Biochemist: A phenylalanine stands out at this site on the target, an aryl carrier-like protein from Actinomycetes.

The target's sequence is: MALTMQQIREDVADVLGEDPADIPDDENLADYGLDSVRLMSLVERWRREHGADITFVALAERPAIEAWSPLLGAEA

The starting minibinder is: MITKESLEEFARKLYLRAEKSGGEKRRKLLKTVKGVLSFVVELPPGVASDSELEEIYEMLRKVDPEIAEEFKDYVEENR

Predicted starting complex, target first:
Amino acid sequence: MALTMQQIREDVADVLGEDPADIPDDENLADYGLDSVRLMSLVERWRREHGADITFVALAERPAIEAWSPLLGAEA
Amino acid sequence: MITKESLEEFARKLYLRAEKSGGEKRRKLLKTVKGVLSFVVELPPGVASDSELEEIYEMLRKVDPEIAEEFKDYVEENR
């Protein structure tokens, strides 16, 4: 099943220790503390829990929620 | 051949091992994961050069020589 935009925001916020409301969809997540291990943890979470067909390389190209949305199949 | 995708797979296996580990073993594993993923981010697309692979090997050897030998074997298996 595809992730929702809200689920993506919540998972990103959880990994960063932030409130989902504080993370804009269009901002580079590295500026909010997303490092490679945290990104890998999201990749593995989404593959394991949602069967997402994604890789670290793909998400790292542009680490922003709006860039990830189509890769994760998310609709608002 | 070793590409960004192969390096990601190597890092992923170390990451999964770290998830099952604790203490110093976990810390060293995560340090090697960060190290390999930093090369994944910075490398150009395509096949990694011999000099790039040597840089990764030397970085790993400074953190955990056993993991460095695993990397060397991985490179040979995929040559």

How do we judge changes to it?

Structural biologist: Each trial is compared with the template, the best design so far. All structures and shifts in binding are computed, not measured.

Biochemist: What does Glu19→Trp do, in the binder's first helix?

Structural biologist: It makes a far poorer predicted binder. Glu19 forms a salt bridge with target Arg48, which bulky, neutral tryptophan cannot do. That loss may contribute, but the variant has no reliable placement to inspect.

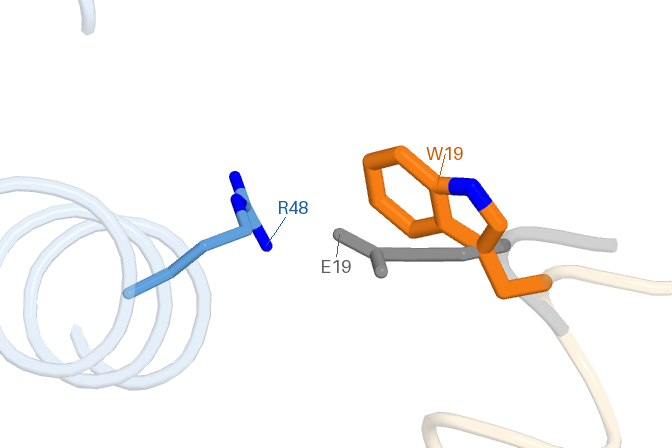
Glu19→Trp overlaid on the template's pose near target Arg48, with the old side chain gray, the new one orange and target residues blue. Here and below, any dashes link polar atoms that lie close in one sampled model; a bond that most other predictions lack is treated as absent in the text.

Biochemist: And Glu19→Gln/Leu37→Phe, which also alters the second helix?

Structural biologist: The pair is expected to reduce affinity sharply. Gln19 loses the salt bridge and finds no lasting partner. Phe37 keeps leucine's contacts with target Ser36, Met40 and Phe56, but binder Val40 no longer rests against Phe56. The larger ring may crowd that patch, though either change could be responsible.

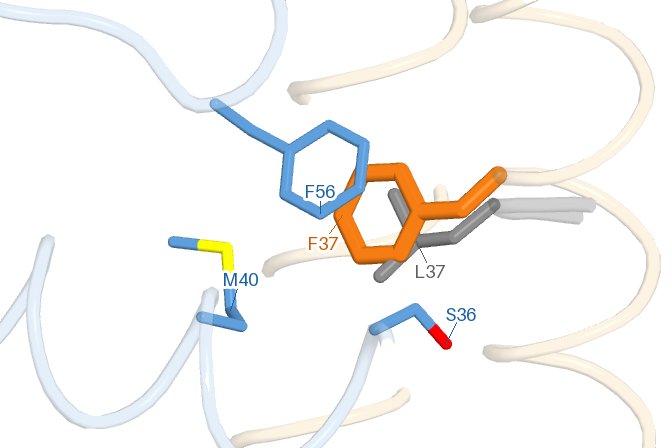
Leu37→Phe with target Ser36, Met40 and Phe56.

Biochemist: What about Lys72→Arg, in the fourth helix?

Structural biologist: It is predicted to be harmless, but brings no gain and isn't kept. Both side chains are positive, and neither consistently meets the target.

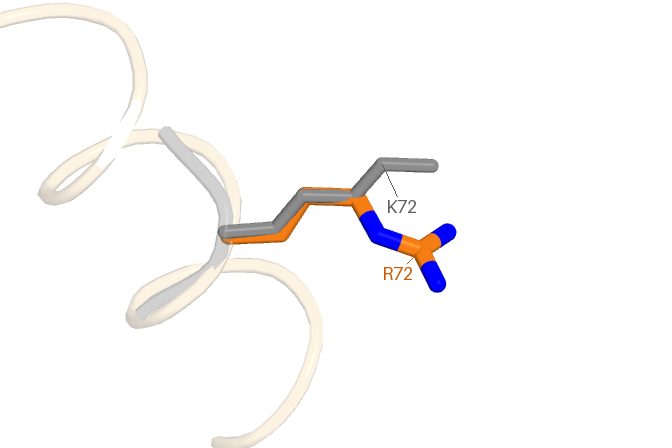
Lys72→Arg, with no target residue close enough to draw.

Biochemist: How does Glu8→Leu/Leu16→Arg fare, in the first helix?

Structural biologist: It underperforms badly in silico, with no dependable binding arrangement. Glu8 lies against target Thr55, Phe56 and Val57, hydrogen-bonding to the backbone of the latter two, while Leu16 touches target Glu44. Leucine's side chain cannot make those bonds, although this trial doesn't separate the changes.

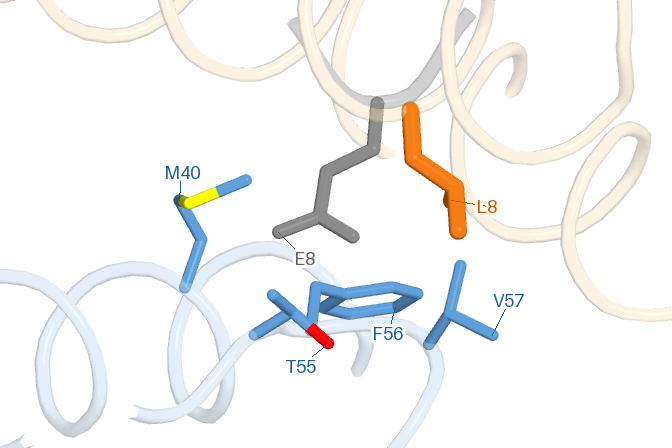
Glu8→Leu on the template's pose, with target Met40, Thr55, Phe56 and Val57.

Biochemist: And Leu30→Val/Leu37→Ala, in the second helix?

Structural biologist: They are predicted to destabilize the complex greatly, leaving its geometry uncertain. Leu30 only grazes target Val37, whereas Leu37 covers target Ser36, Met40 and Phe56. Shortening both plausibly leaves too little hydrophobic surface buried.

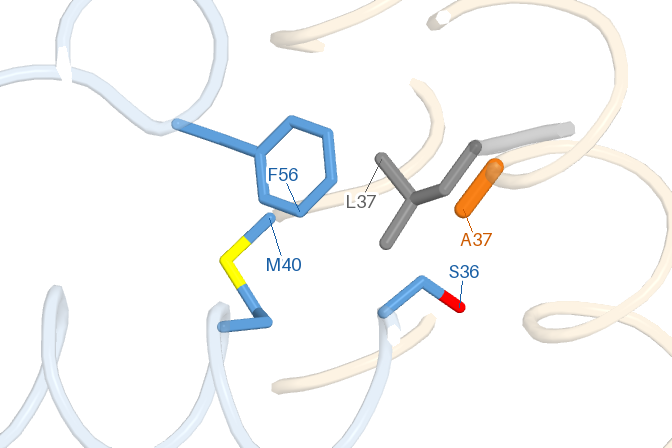
Leu37→Ala on the template's pose, with target Ser36, Met40 and Phe56.

Biochemist: What happens with Glu8→His?

Structural biologist: This is a much poorer predicted binder, with no trustworthy placement. Histidine can hydrogen-bond, but its ring probably cannot mimic a carboxylate accepting bonds from the adjacent backbone NH groups of target Phe56 and Val57.

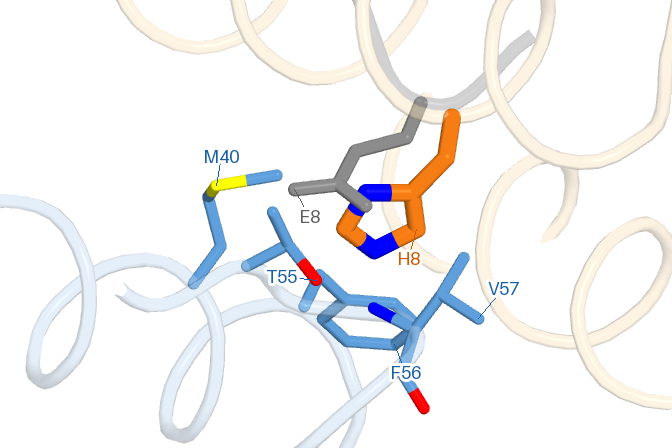
Glu8→His on the template's pose, beside target Met40, Thr55, Phe56 and Val57.

Biochemist: And Glu8→Ile?

Structural biologist: It is predicted to be very harmful, and no clear binding mode emerges. Isoleucine might seem suited to target Phe56 and Val57, but it offers their backbone no polar partner, which apparently matters more.

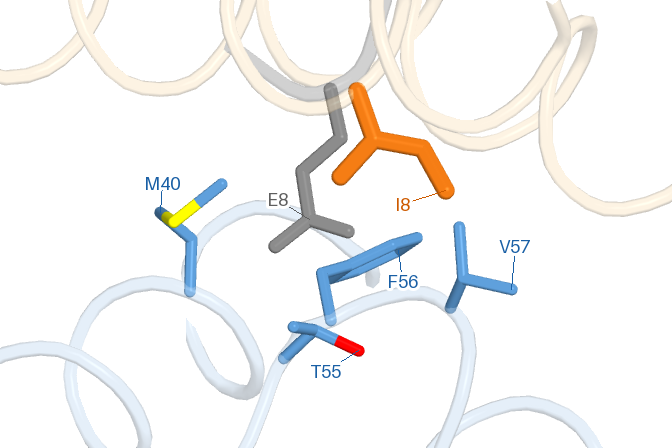
Glu8→Ile on the template's pose, near target Met40, Thr55, Phe56 and Val57.

Biochemist: What of Lys4→Asn, early in the first helix?

Structural biologist: It is expected to reduce affinity greatly. Lys4 merely brushes target Val57, and the variant cannot be placed reliably, so the contacts don't explain so large an effect.

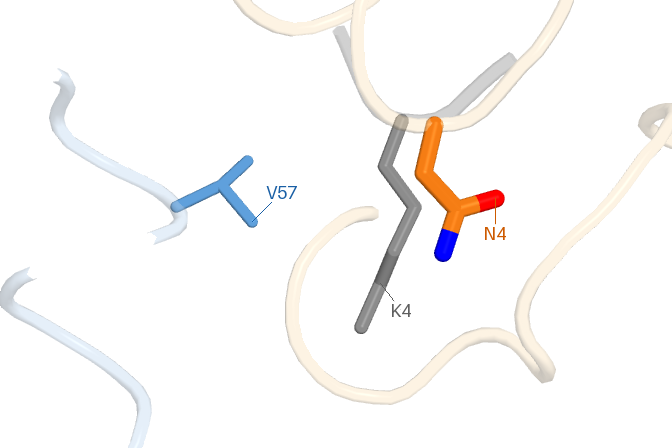
Lys4→Asn on the template's pose, with target Val57.

Biochemist: And Gly35→Ala, in the second helix?

Structural biologist: It performs about the same in silico, so the starting design remains the template. Alanine generally suits helices better, but neither residue engages the target steadily.

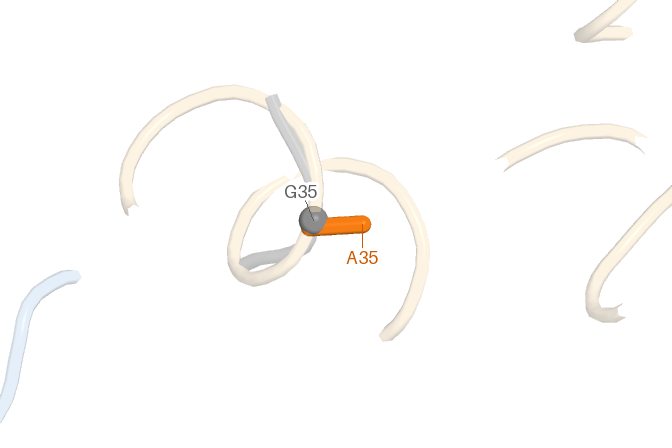
Gly35→Ala, with no target residue within drawing range.

Biochemist: What comes of Glu5→Leu/Lys62→Glu, in the first and third helices?

Structural biologist: This is a better predicted binder and becomes the template. Glu5 hardly reaches target Val57, whereas Leu5 settles against both Thr55 and Val57, although binder Glu8 gives up its packing with Val57. Position 62 has no lasting target contact either way. Leucine's nonpolar fit is a plausible reason, but neither change is tested alone.

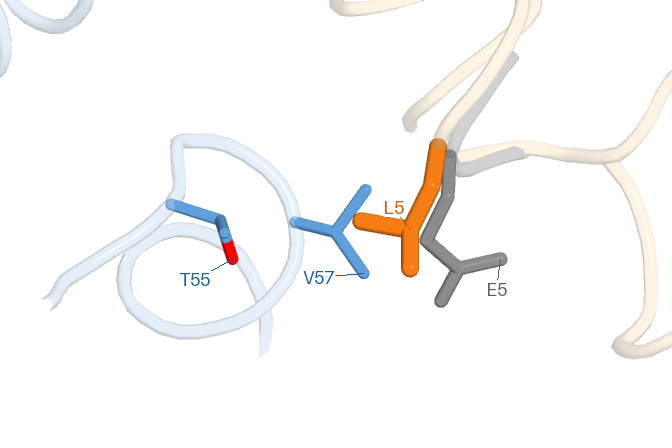
Glu5→Leu with target Thr55 and Val57.

Biochemist: How about Leu37→Val/Val40→Ala, in the second helix?

Structural biologist: The pair underperforms in silico. Binder Val37 keeps target Phe56 but loses Ser36 and Met40, while Ala40 leaves Phe56 and only skims target Val57. Binder Leu30 gains contact with target Val37, but binder Leu5, Arg12 and Glu19 part from target Val57, Met40 and Arg48, respectively. The smaller side chains seem to underfill the patch.

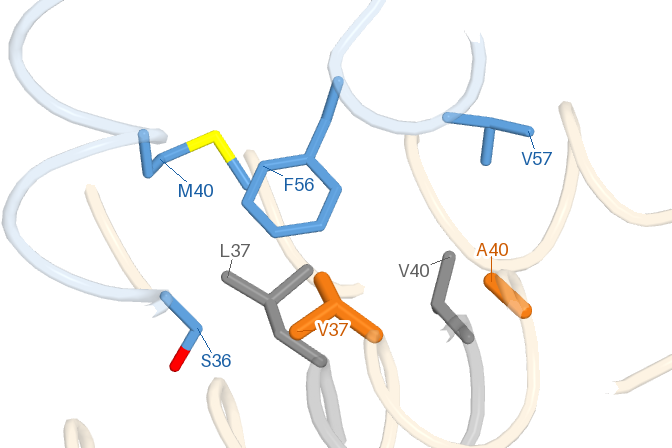
Leu37→Val/Val40→Ala with target Ser36, Met40, Phe56 and Val57.

Biochemist: And Glu8→Ala/Tyr15→Ile, in the first helix?

Structural biologist: They are predicted to destabilize the complex severely, leaving no convincing arrangement. In this template, Glu8 makes its backbone bonds plus a salt bridge with target Arg47, and Tyr15 lies across target Met40, Ser41 and Glu44. Losing the carboxylate, the broad ring or both could account for it.

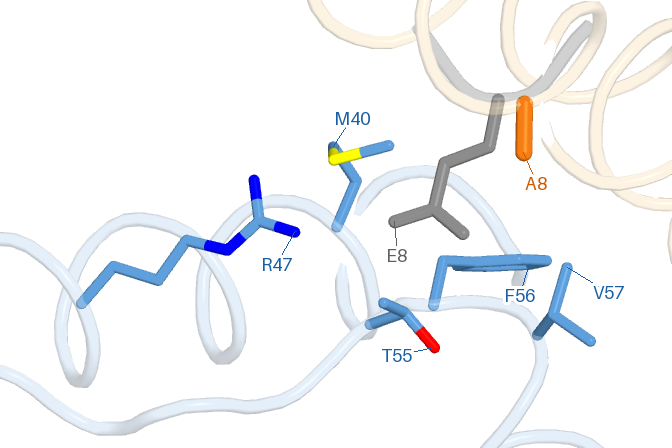
Glu8→Ala on the template's pose, with target Met40, Arg47, Thr55, Phe56 and Val57.

Biochemist: What does Glu19→Leu do?

Structural biologist: It gives a far poorer predicted binder. The binder shifts, and Leu19 meets target Ala30 and Pro63 instead of Arg48. Binder Arg12 loses its packing with target Glu44, as does binder Val40 with Phe56. Since tryptophan, glutamine and leucine all lack the charge, glutamate may help orient these designs.

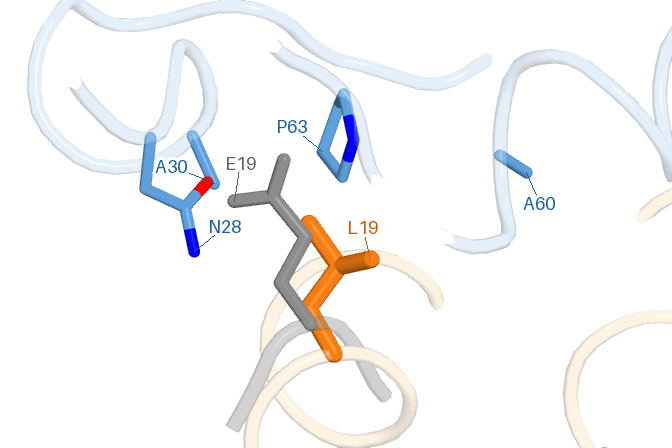
Glu19→Leu, with the old binder overlaid on the new pose near target Asn28, Ala30, Ala60 and Pro63.

Biochemist: And Arg12→Tyr, midway along the first helix?

Structural biologist: It is expected to enhance affinity and joins the template. Arg12 touches target Met40 and forms a salt bridge with Glu44, but sits near the target's positive Arg47. Tyr12 lies against all three, probably relieving repulsion while offering a flat packing surface. Binder Leu16 loses target Glu44, and the bridge from Glu19 to target Arg48 goes too, so that bridge isn't always needed.

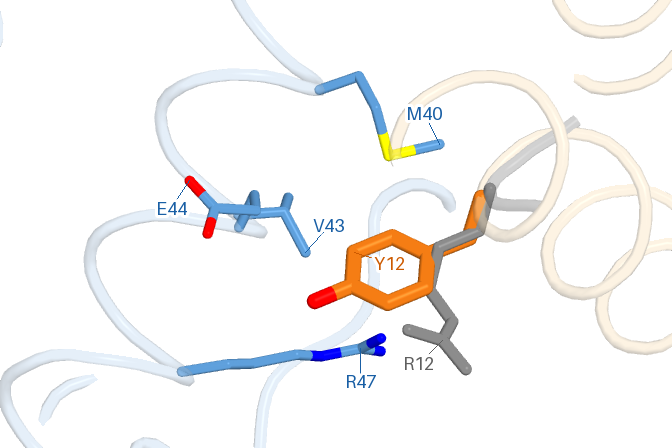
Arg12→Tyr with target Met40, Val43, Glu44 and Arg47.

Biochemist: What about its neighbor, Ala11→Trp?

Structural biologist: That is predicted to be highly harmful. Ala11 lightly touches target Met40, and the variant has no dependable placement. There may be too little room for a large ring.

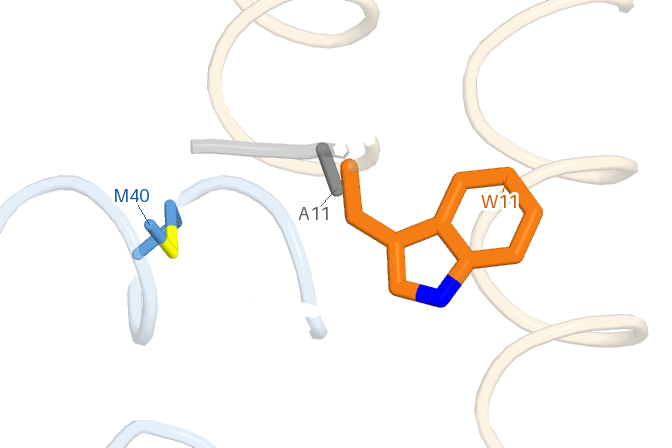
Ala11→Trp with target Met40.

Biochemist: And Asp73→Arg, in the fourth helix?

Structural biologist: Predicted binding is essentially unchanged, and the template stays. The charge reverses, but neither side chain has a regular partner on the target.

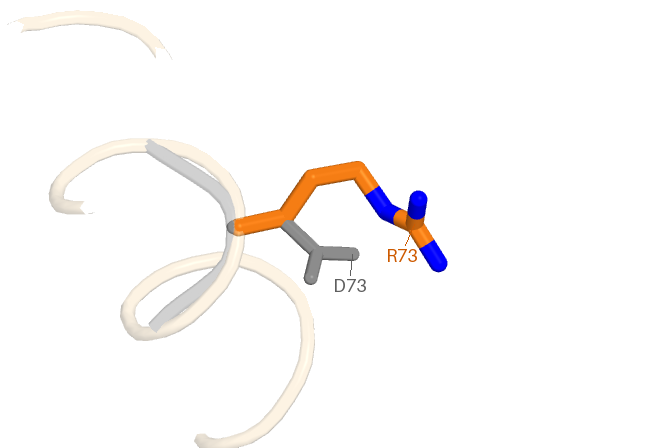
Asp73→Arg, with no target residue near enough to show.

Biochemist: What happens with Met1→Ser, in the loop at the binder's amino terminus?

Structural biologist: It outperforms the template in silico and is carried forward. Neither methionine nor the smaller, polar serine holds on to the target, so the contacts leave this gain unexplained.

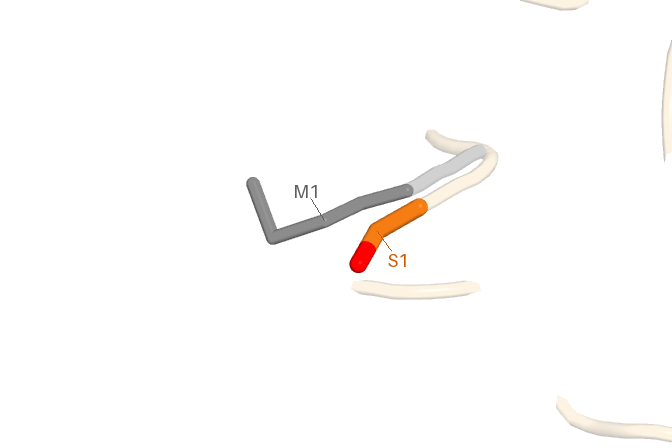
Met1→Ser, with no target residue in drawing range.

Biochemist: And Ala11→Asn?

Structural biologist: It is expected to reduce affinity steeply. Alanine's light contact with target Met40 gives way to an uncertain binding mode. Asparagine and tryptophan differ chemically but both exceed alanine in size, suggesting a tight space.

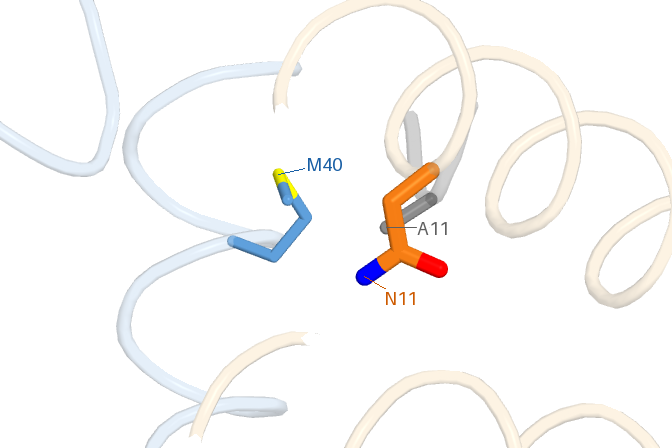
Ala11→Asn with target Met40.

Biochemist: Which design comes out best overall?

Structural biologist: The one carrying Met1→Ser/Glu5→Leu/Arg12→Tyr/Lys62→Glu. It is a far better predicted binder than the start, with a confidently modelled interface.

Its sequence is: SITKLSLEEFAYKLYLRAEKSGGEKRRKLLKTVKGVLSFVVELPPGVASDSELEEIYEMLREVDPEIAEEFKDYVEENR

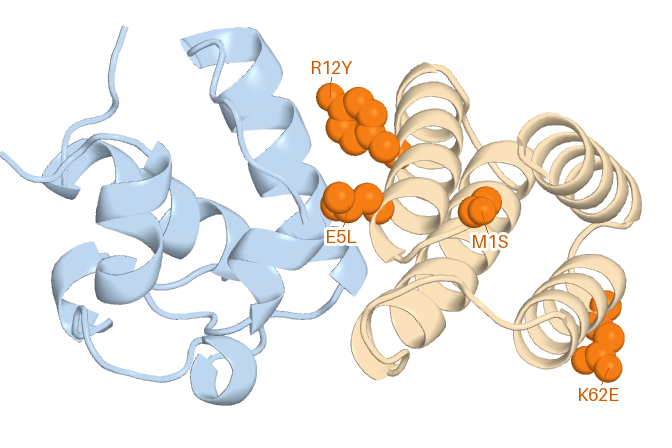
The whole final complex, with the target pale blue, the binder pale orange and side chains that differ from the start as orange spheres.

Biochemist: So what does this target want from a binder?

Structural biologist: The predictions favor glutamate at binder position 8, bonding to the backbone of target Phe56 and Val57 and pairing with Arg47. Around it they favor aliphatic side chains: binder Leu37, Val40 and Val41 against target Phe56, and probably Leu5 against Thr55 and Val57. Tyrosines at binder positions 12 and 15 cover the target helix bearing Met40 and Glu44.

They argue against replacing the binder's Glu8, enlarging Ala11, trimming the second helix's hydrophobic side chains or putting positive charge beside target Arg47. They also favor keeping binder Lys4 and Glu19, although neither has a steady contact in the final model.